# Side-chain changes in a minibinder for the exodeoxyribonuclease 7 small subunit

A helical surface that mixes hydrocarbon side chains with acids and lysines sets a binder two tasks: covering the nonpolar patches and accommodating the charges beside them. The exodeoxyribonuclease 7 small subunit from Pseudomonadota presents such a surface to a 94-residue helical minibinder.

Target sequence: MTMASAPSPVEKMAFESALAELETIVKNLESGKVSLEESITAYERGMALKSHCEAKLRDAQMKIEKIVVGSNGSLTTQKFEDK

Starting binder: SEEEELLDELKKTVRKFQIALVALRDKIDAGASEKSIKKALKKLKKARKKKKKAKKKFKKYLKKNGPPSKKVKRAIRAAIAAGQGLYLEDFLNQ

The predicted pose of the binder on its target:
């Protein structure tokens, strides 16, 4: 039960770390130098990382678009139409 | 090549924008001070401007020089797989 042979659970990873690992996984898969077994494992983790990153981005965009300017007028929100 | 350099700059600014966006959200969720949130918002606005500028340069290059080369299309697909699809997918033709 204390077996910690797997990498960090994706859902607990900070965004920057998850994004960096995803970028590394994509690079390694494109190299063609990964065994079949390693490719299957990397693909599965890569899909989980991508989903995690996309969820964090969607949540962040929604929350920032709903920020209300504070009573002292020092915070400004803008809708992010980043396309 | 100029094409590759423009794409690399765009990818870099997109990454910095995405990190700043999530960092701001994390500060809000954590109940950070208004000063801290304002600083993070300023960083996000700056990163957004750089991303838009880099995107505009790459679009202008492609408009003048035609669709991306095969090598650059492959790089765009890799960036999409690495989580930048919202900002890059429009540059693929097929």
């Amino acid at each position: 039960m204390t077996m910690a042979s797997a990498p960090s659970p994706v859902e607990k990873m900070a965004f920057e770390s998850a994004l960096a690992e995803l970028e590394t996984i994509v690079k390694n898969l494109e190299s063609g130098k990964v065994s079949l077994e390693e490719s299957i494992t990397a693909y599965e983790r890569g899909m989980a990382l991508k989903s995690h990153c996309e969820a964090k981005l969607r949540d962040a965009q929604m929350k920032i678009e709903k920020i209300v300017v504070g009573s002292n007028g020092s915070l400004t929100t803008q809708k992010f139409e980043d396309k | 090549s100029e094409e590759e350099e423009l794409l690399d700059e765009l990818k870099k600014t997109v990454r910095k924008f995405q990190i700043a966006l999530v960092a701001l959200r994390d500060k809000i969720d954590a109940g950070a001070s208004e000063k801290s949130i304002k600083k993070a918002l300023k960083k996000l606005k700056k990163a957004r401007k750089k991303k838009k500028k880099a995107k505009k340069k790459f679009k202008k290059y492609l408009k003048k020089n035609g669709p991306p080369s095969k090598k650059v299309k492959r790089a765009i697909r890799a960036a999409i797989a690495a989580g930048q699809g919202l900002y890059l997918e429009d540059f693929l033709n097929q």

All structures and effects on binding described here are predicted by computation, not measured. Each round modifies the current lead, the best design so far. Residues belong to the binder unless marked as the target's.

## Round 1: I19H and A82H

With I19H and A82H, the design is expected to be a much weaker binder than the start. Originally, I19 in helix 1 rests on target F15 and E16, and A82 in helix 3 on target E23 and V26. The variant cannot be placed reliably. Polar rings may fit these sites poorly, but neither change is tested alone.

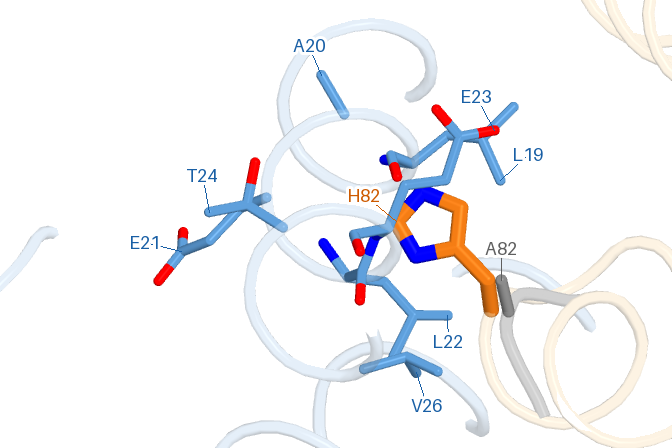
A82H laid onto the earlier pose near target L22, E23 and V26, with the old side chain gray, the new one orange and target residues blue. Here and below, any dashes link polar atoms that lie close in one sampled model; the discussion ignores those that don't recur across predictions.

## Round 2: R25S and I28R

R25S and I28R give a design that is far superior by the score and becomes the current lead. In helix 1, R25 pairs with target D59 but also sits near the positive target K56 and K63. Serine gives up the salt bridge and keeps contact with target A60, plausibly relieving repulsion. R28, like the isoleucine, lies against target I67.

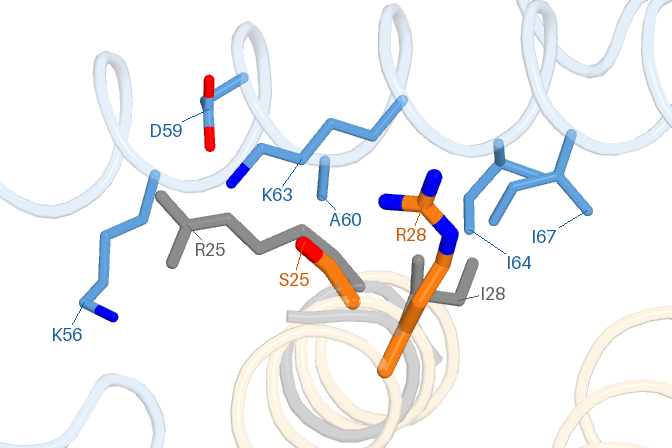
R25S and I28R with target K56, D59, A60, K63 and I67.

## Round 3: L21K, R48N and L86P

Combining L21K, R48N and L86P is expected to make a stronger binder, and all three carry forward. K21 in helix 1 keeps leucine's packing against target A60, Q61 and I64 and adds a hydrogen bond to that glutamine. This may outweigh the losses: N48 in helix 2 and P86 in helix 4 only graze the target, and the salt bridges from positions 48 and 51 to target D82 disappear.

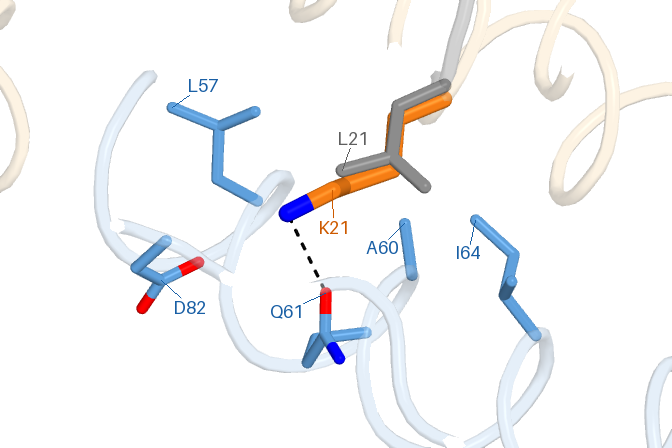
L21K among target A60, Q61, I64 and D82.

## Round 4: K21L, A78F and Y87F

The variant with K21L, A78F and Y87F is far inferior by the score. Leucine cannot hydrogen-bond to target Q61, and F87 in helix 4 loses tyrosine's contact with target D82. In helix 3, F78 reaches target V26 as well as E30, but any benefit seems insufficient.

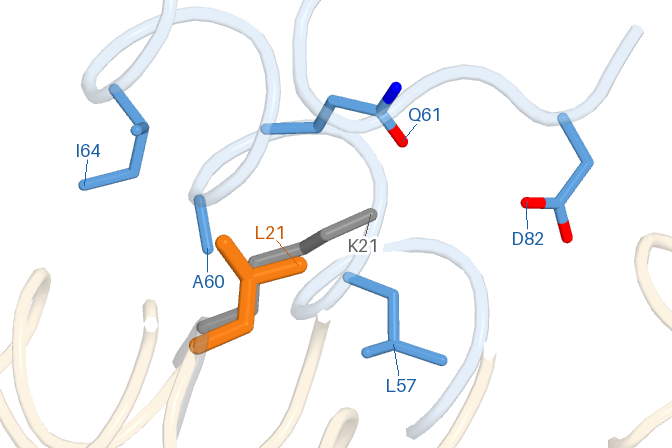
K21L beside target A60, Q61 and I64.

## Round 5: Q18A and K21L

A much weaker binder is expected from Q18A with K21L. A18 in helix 1 still meets target F15 and L57, though a methyl group offers less surface than glutamine. The hydrogen bond to target Q61 goes again, as does Y87's contact with target D82, so the cost may be shared.

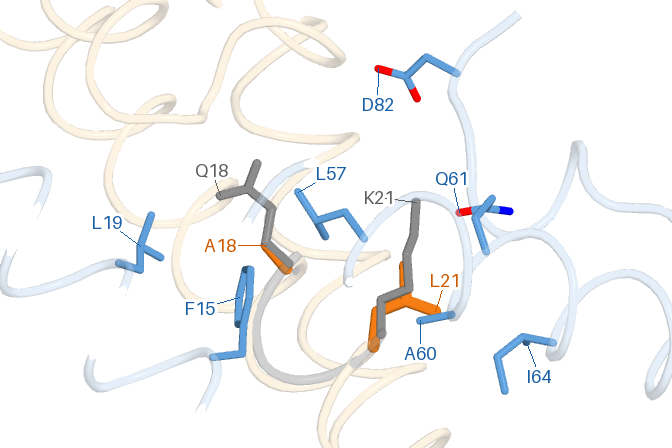
Q18A and K21L with target F15, L57, Q61 and I64.

## Round 6: L24I, S25A and K55N

L24I, S25A and K55N leave the design about level by the score, and the current lead stays. I24 keeps target I64 but loses target I67, while A25 sits on target A60 as serine does. Contacts from K55 to target K83 and from Y87 to target D82 vanish, suggesting that neither is essential here.

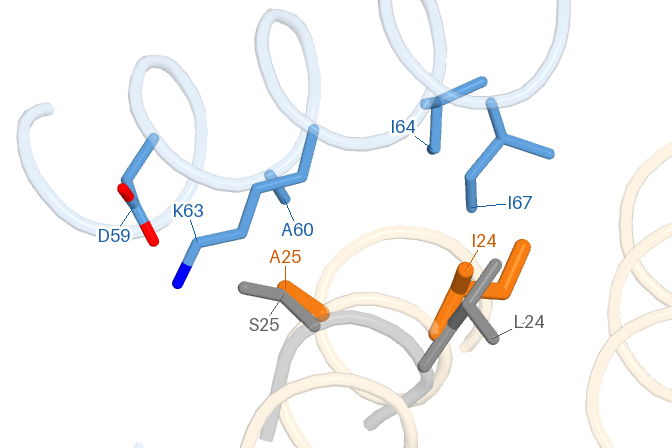
L24I and S25A near target A60, I64 and I67.

## Round 7: A78R, A82H and Y87H

Together, A78R, A82H and Y87H are expected to yield a much weaker binder. R78 gains a salt bridge with target E30, but H82 shifts from target E23 to L22 and V26, A81 loses target V26, and H87 only brushes target D82. Histidine may be too bulky for position 82, which would also fit round 1.

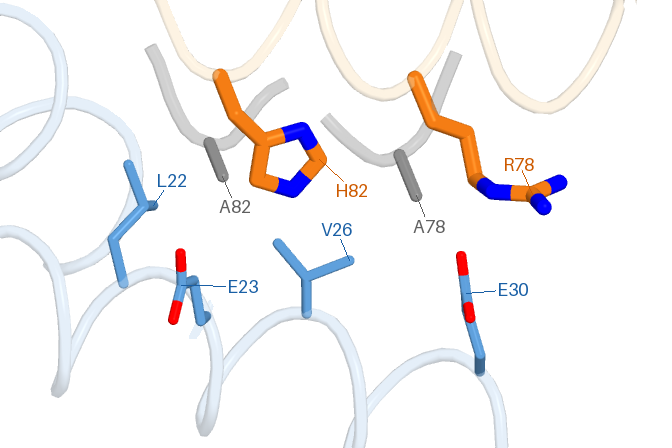
A78R and A82H facing target L22, E23, V26 and E30.

## Round 8: K21T and I80W

By the score, K21T with I80W is far inferior. Threonine adds contact with target L57 but lacks the hydrogen bond to target Q61. In helix 3, the backbone hydrogen bond from position 80 to target K50 gives way to a glancing contact. Either lost bond could matter.

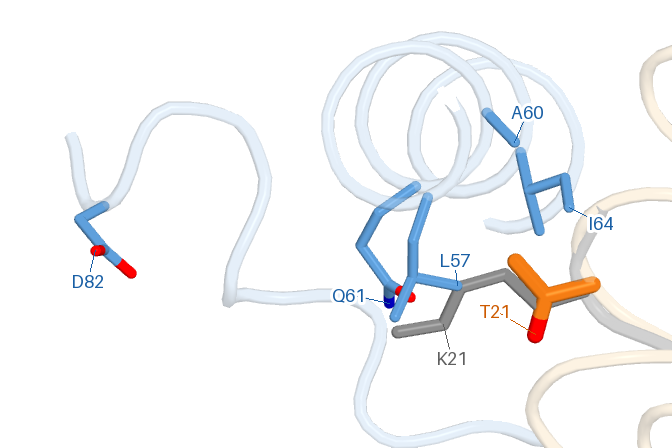
K21T with target L57, A60, Q61 and I64.

## Round 9: P86D and D90Y

The design carrying P86D and D90Y is expected to be a much weaker binder. Beforehand, P86 skims target K83 and D90, also in helix 4, has no lasting partner. The variant has no dependable modelled position, so contacts leave the result unexplained.

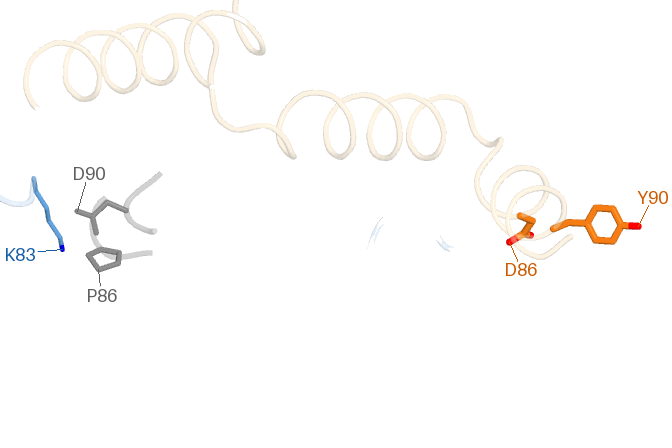
P86D and D90Y laid onto the earlier pose near target K83.

## Round 10: V22F and K55Y

V22F and K55Y make the design far inferior by the score. V22 in helix 1 fits against target F15, K56 and L57, whereas phenylalanine loses the last of these. Y55 leaves target K83, but that loss is tolerated in round 6, so an oversized ring at 22 is the likelier cause.

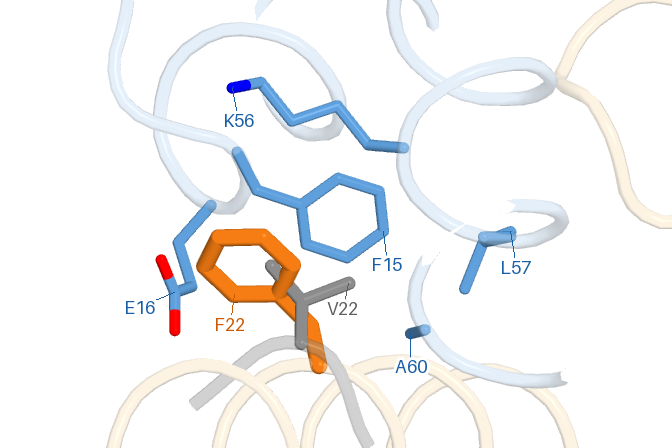
V22F beside target F15, K56 and L57.

## Round 11: F17Y, K21L and R28L

With F17Y, K21L and R28L, predicted binding is about unchanged, and the current lead is retained. Position 17 remains marginal near target F80. Hydrogen bonds from K21 to target Q61 and from R28 to the backbone of target K63 disappear, while S25 gains one to target K63. Losing K21 can apparently be offset, perhaps by that bond or by leucine against target I67.

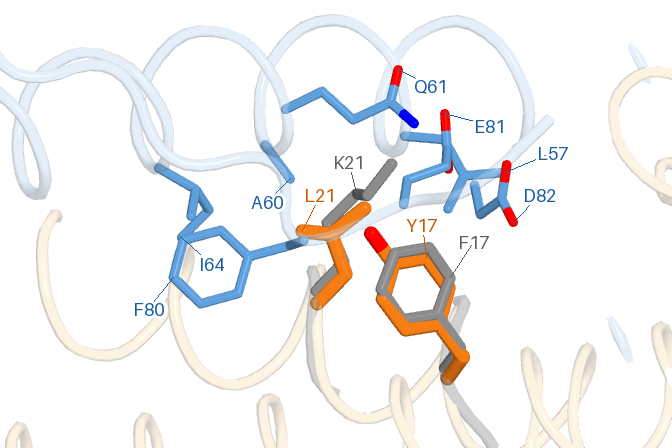
F17Y and K21L with target Q61, I64, F80 and E81.

## Round 12: I19E and S25R

I19E plus S25R is expected to produce a much weaker binder. The binder adopts a different pose, in which position 19 leaves target F15 and E16 and position 25 leaves target A60. Repulsion is plausible at both: the old pose would put glutamate near target E16 and arginine near target K56 and K63.

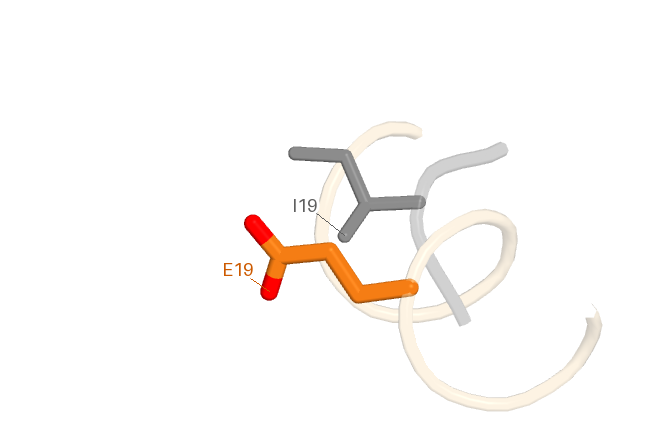
I19E with the old binder laid onto the new pose, where no target residue is near enough to draw.

## Round 13: S25F and D26E

The pairing of S25F and D26E is far inferior by the score. F25 spreads over target A60, K63, I64 and I67, and E26 turns a faint contact with target K56 into a salt bridge. These gains do not explain the decline, although bulk at 25 may hinder close seating of helix 1.

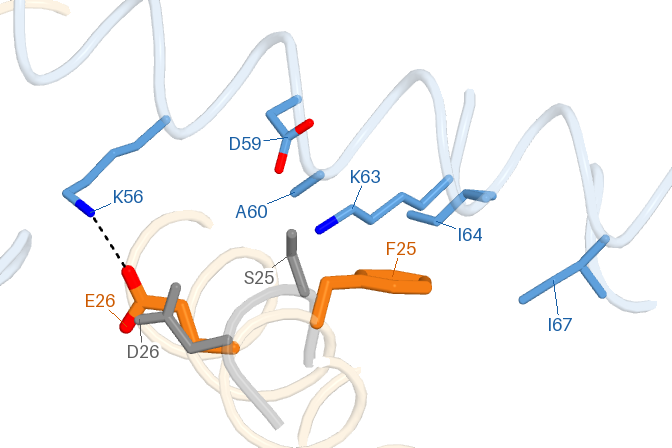
S25F and D26E against target K56, A60, K63, I64 and I67.

## Round 14: Q18A, K55E and K70R

A weaker binder is expected after Q18A, K55E and K70R. A18 keeps target F15 but loses target L57, E55 leaves target K83, and position 70 has no stable partner either way. Read alongside round 5, this suggests that glutamine's reach at 18 is useful.

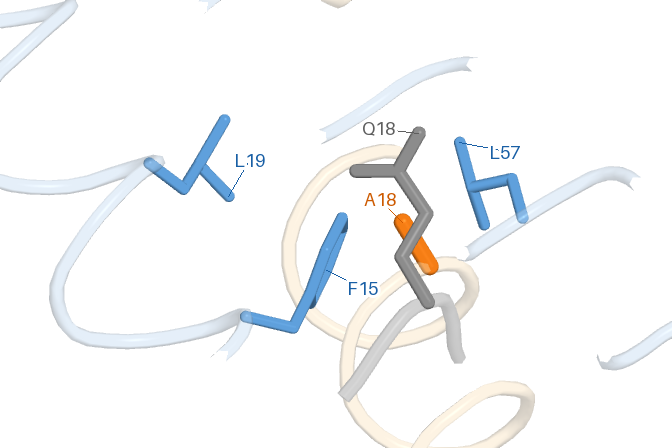
Q18A near target F15, L19 and L57.

## Round 15: R28I and P86L

R28I and P86L, both returns to starting residues, are together superior by the score and enter the current lead. I28 gives up the hydrogen bond to the backbone of target K63 but offers target I67 a nonpolar partner. L86 lies against target D82 and K83, where proline makes little contact. Better packing at either site could account for the gain.

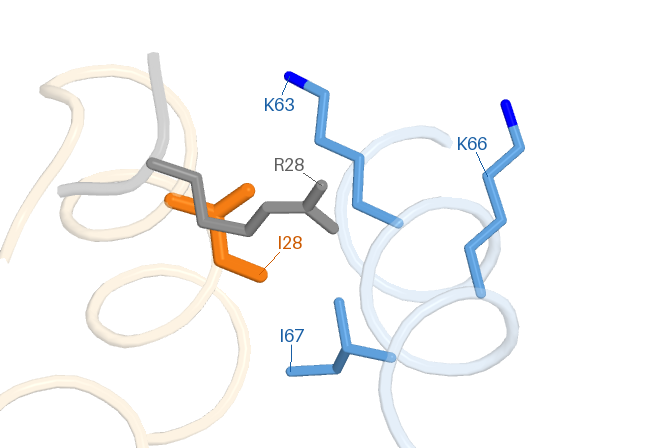
R28I beside target K63, K66 and I67.

## Round 16: R15Y and Y87H

With R15Y and Y87H, the design is expected to be a weaker binder. In helix 1, R15's salt bridge with target E23 is exchanged for a hydrogen bond to target E16 and contact with target L19. H87 still hydrogen-bonds to target D82, now through that residue's backbone. The lost charge pair is a plausible cost, though it is not isolated.

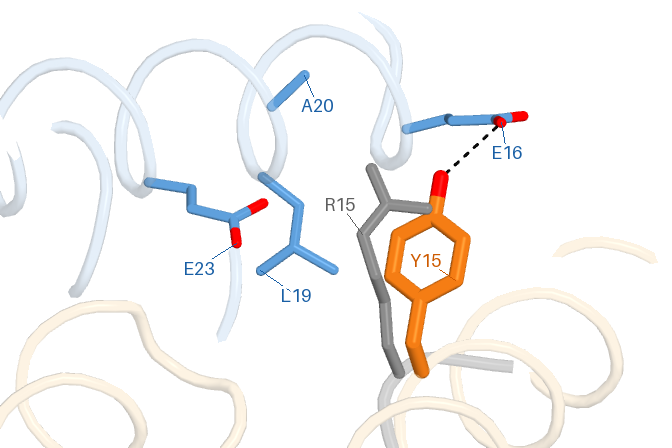
R15Y among target E16, L19, A20 and E23.

## Round 17: K21L and N48K

K21L with N48K is far inferior by the score. In the current lead, K21 both hydrogen-bonds to target Q61 and forms a salt bridge with target D82, and leucine can do neither. K48 loses asparagine's contact with target F80, and Y87 detaches from target D82, suggesting a wider disturbance along the target's terminal loop.

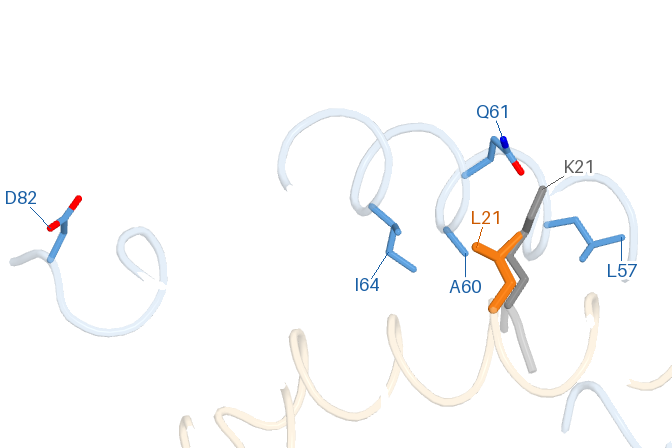
K21L with target A60, Q61, I64 and D82.

## The best design and what the target wants

The round 15 design is the best overall and is expected to be a much stronger binder than the start. Its net changes are L21K, R25S and R48N.

Final binder: SEEEELLDELKKTVRKFQIAKVALSDKIDAGASEKSIKKALKKLKKANKKKKKAKKKFKKYLKKNGPPSKKVKRAIRAAIAAGQGLYLEDFLNQ

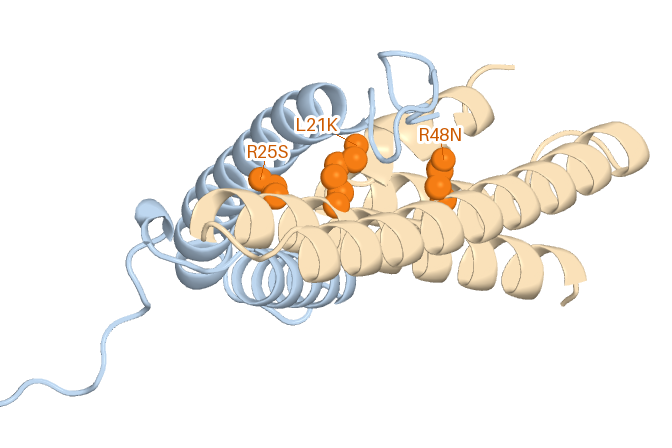
The final complex, with the target pale blue, the binder pale orange and the side chains changed by L21K, R25S and R48N as orange spheres.

The predictions favor an interface carried by helix 1, with nonpolar I19 and V22 and the longer Q18 around target F15, and aliphatic residues at 24 and 28 against target I64 and I67. They prefer a small residue, serine or alanine, at 25 opposite target A60. Positive charge appears useful where it has a partner: R15 meets target E23, and K21 combines packing with polar bonds to target Q61 and D82, although one combination tolerates its loss. Elsewhere, the favored design keeps alanines at 81 and 82 against target V26 and E23, while N48, L86 and Y87 meet the target's terminal loop.

The predictions argue against bulky residues at 22, 25 and 82, histidine or glutamate at 19, alanine at 18, and positive charge at 25 beside the target's lysines. Because every variant combines changes, each of these preferences is an inference.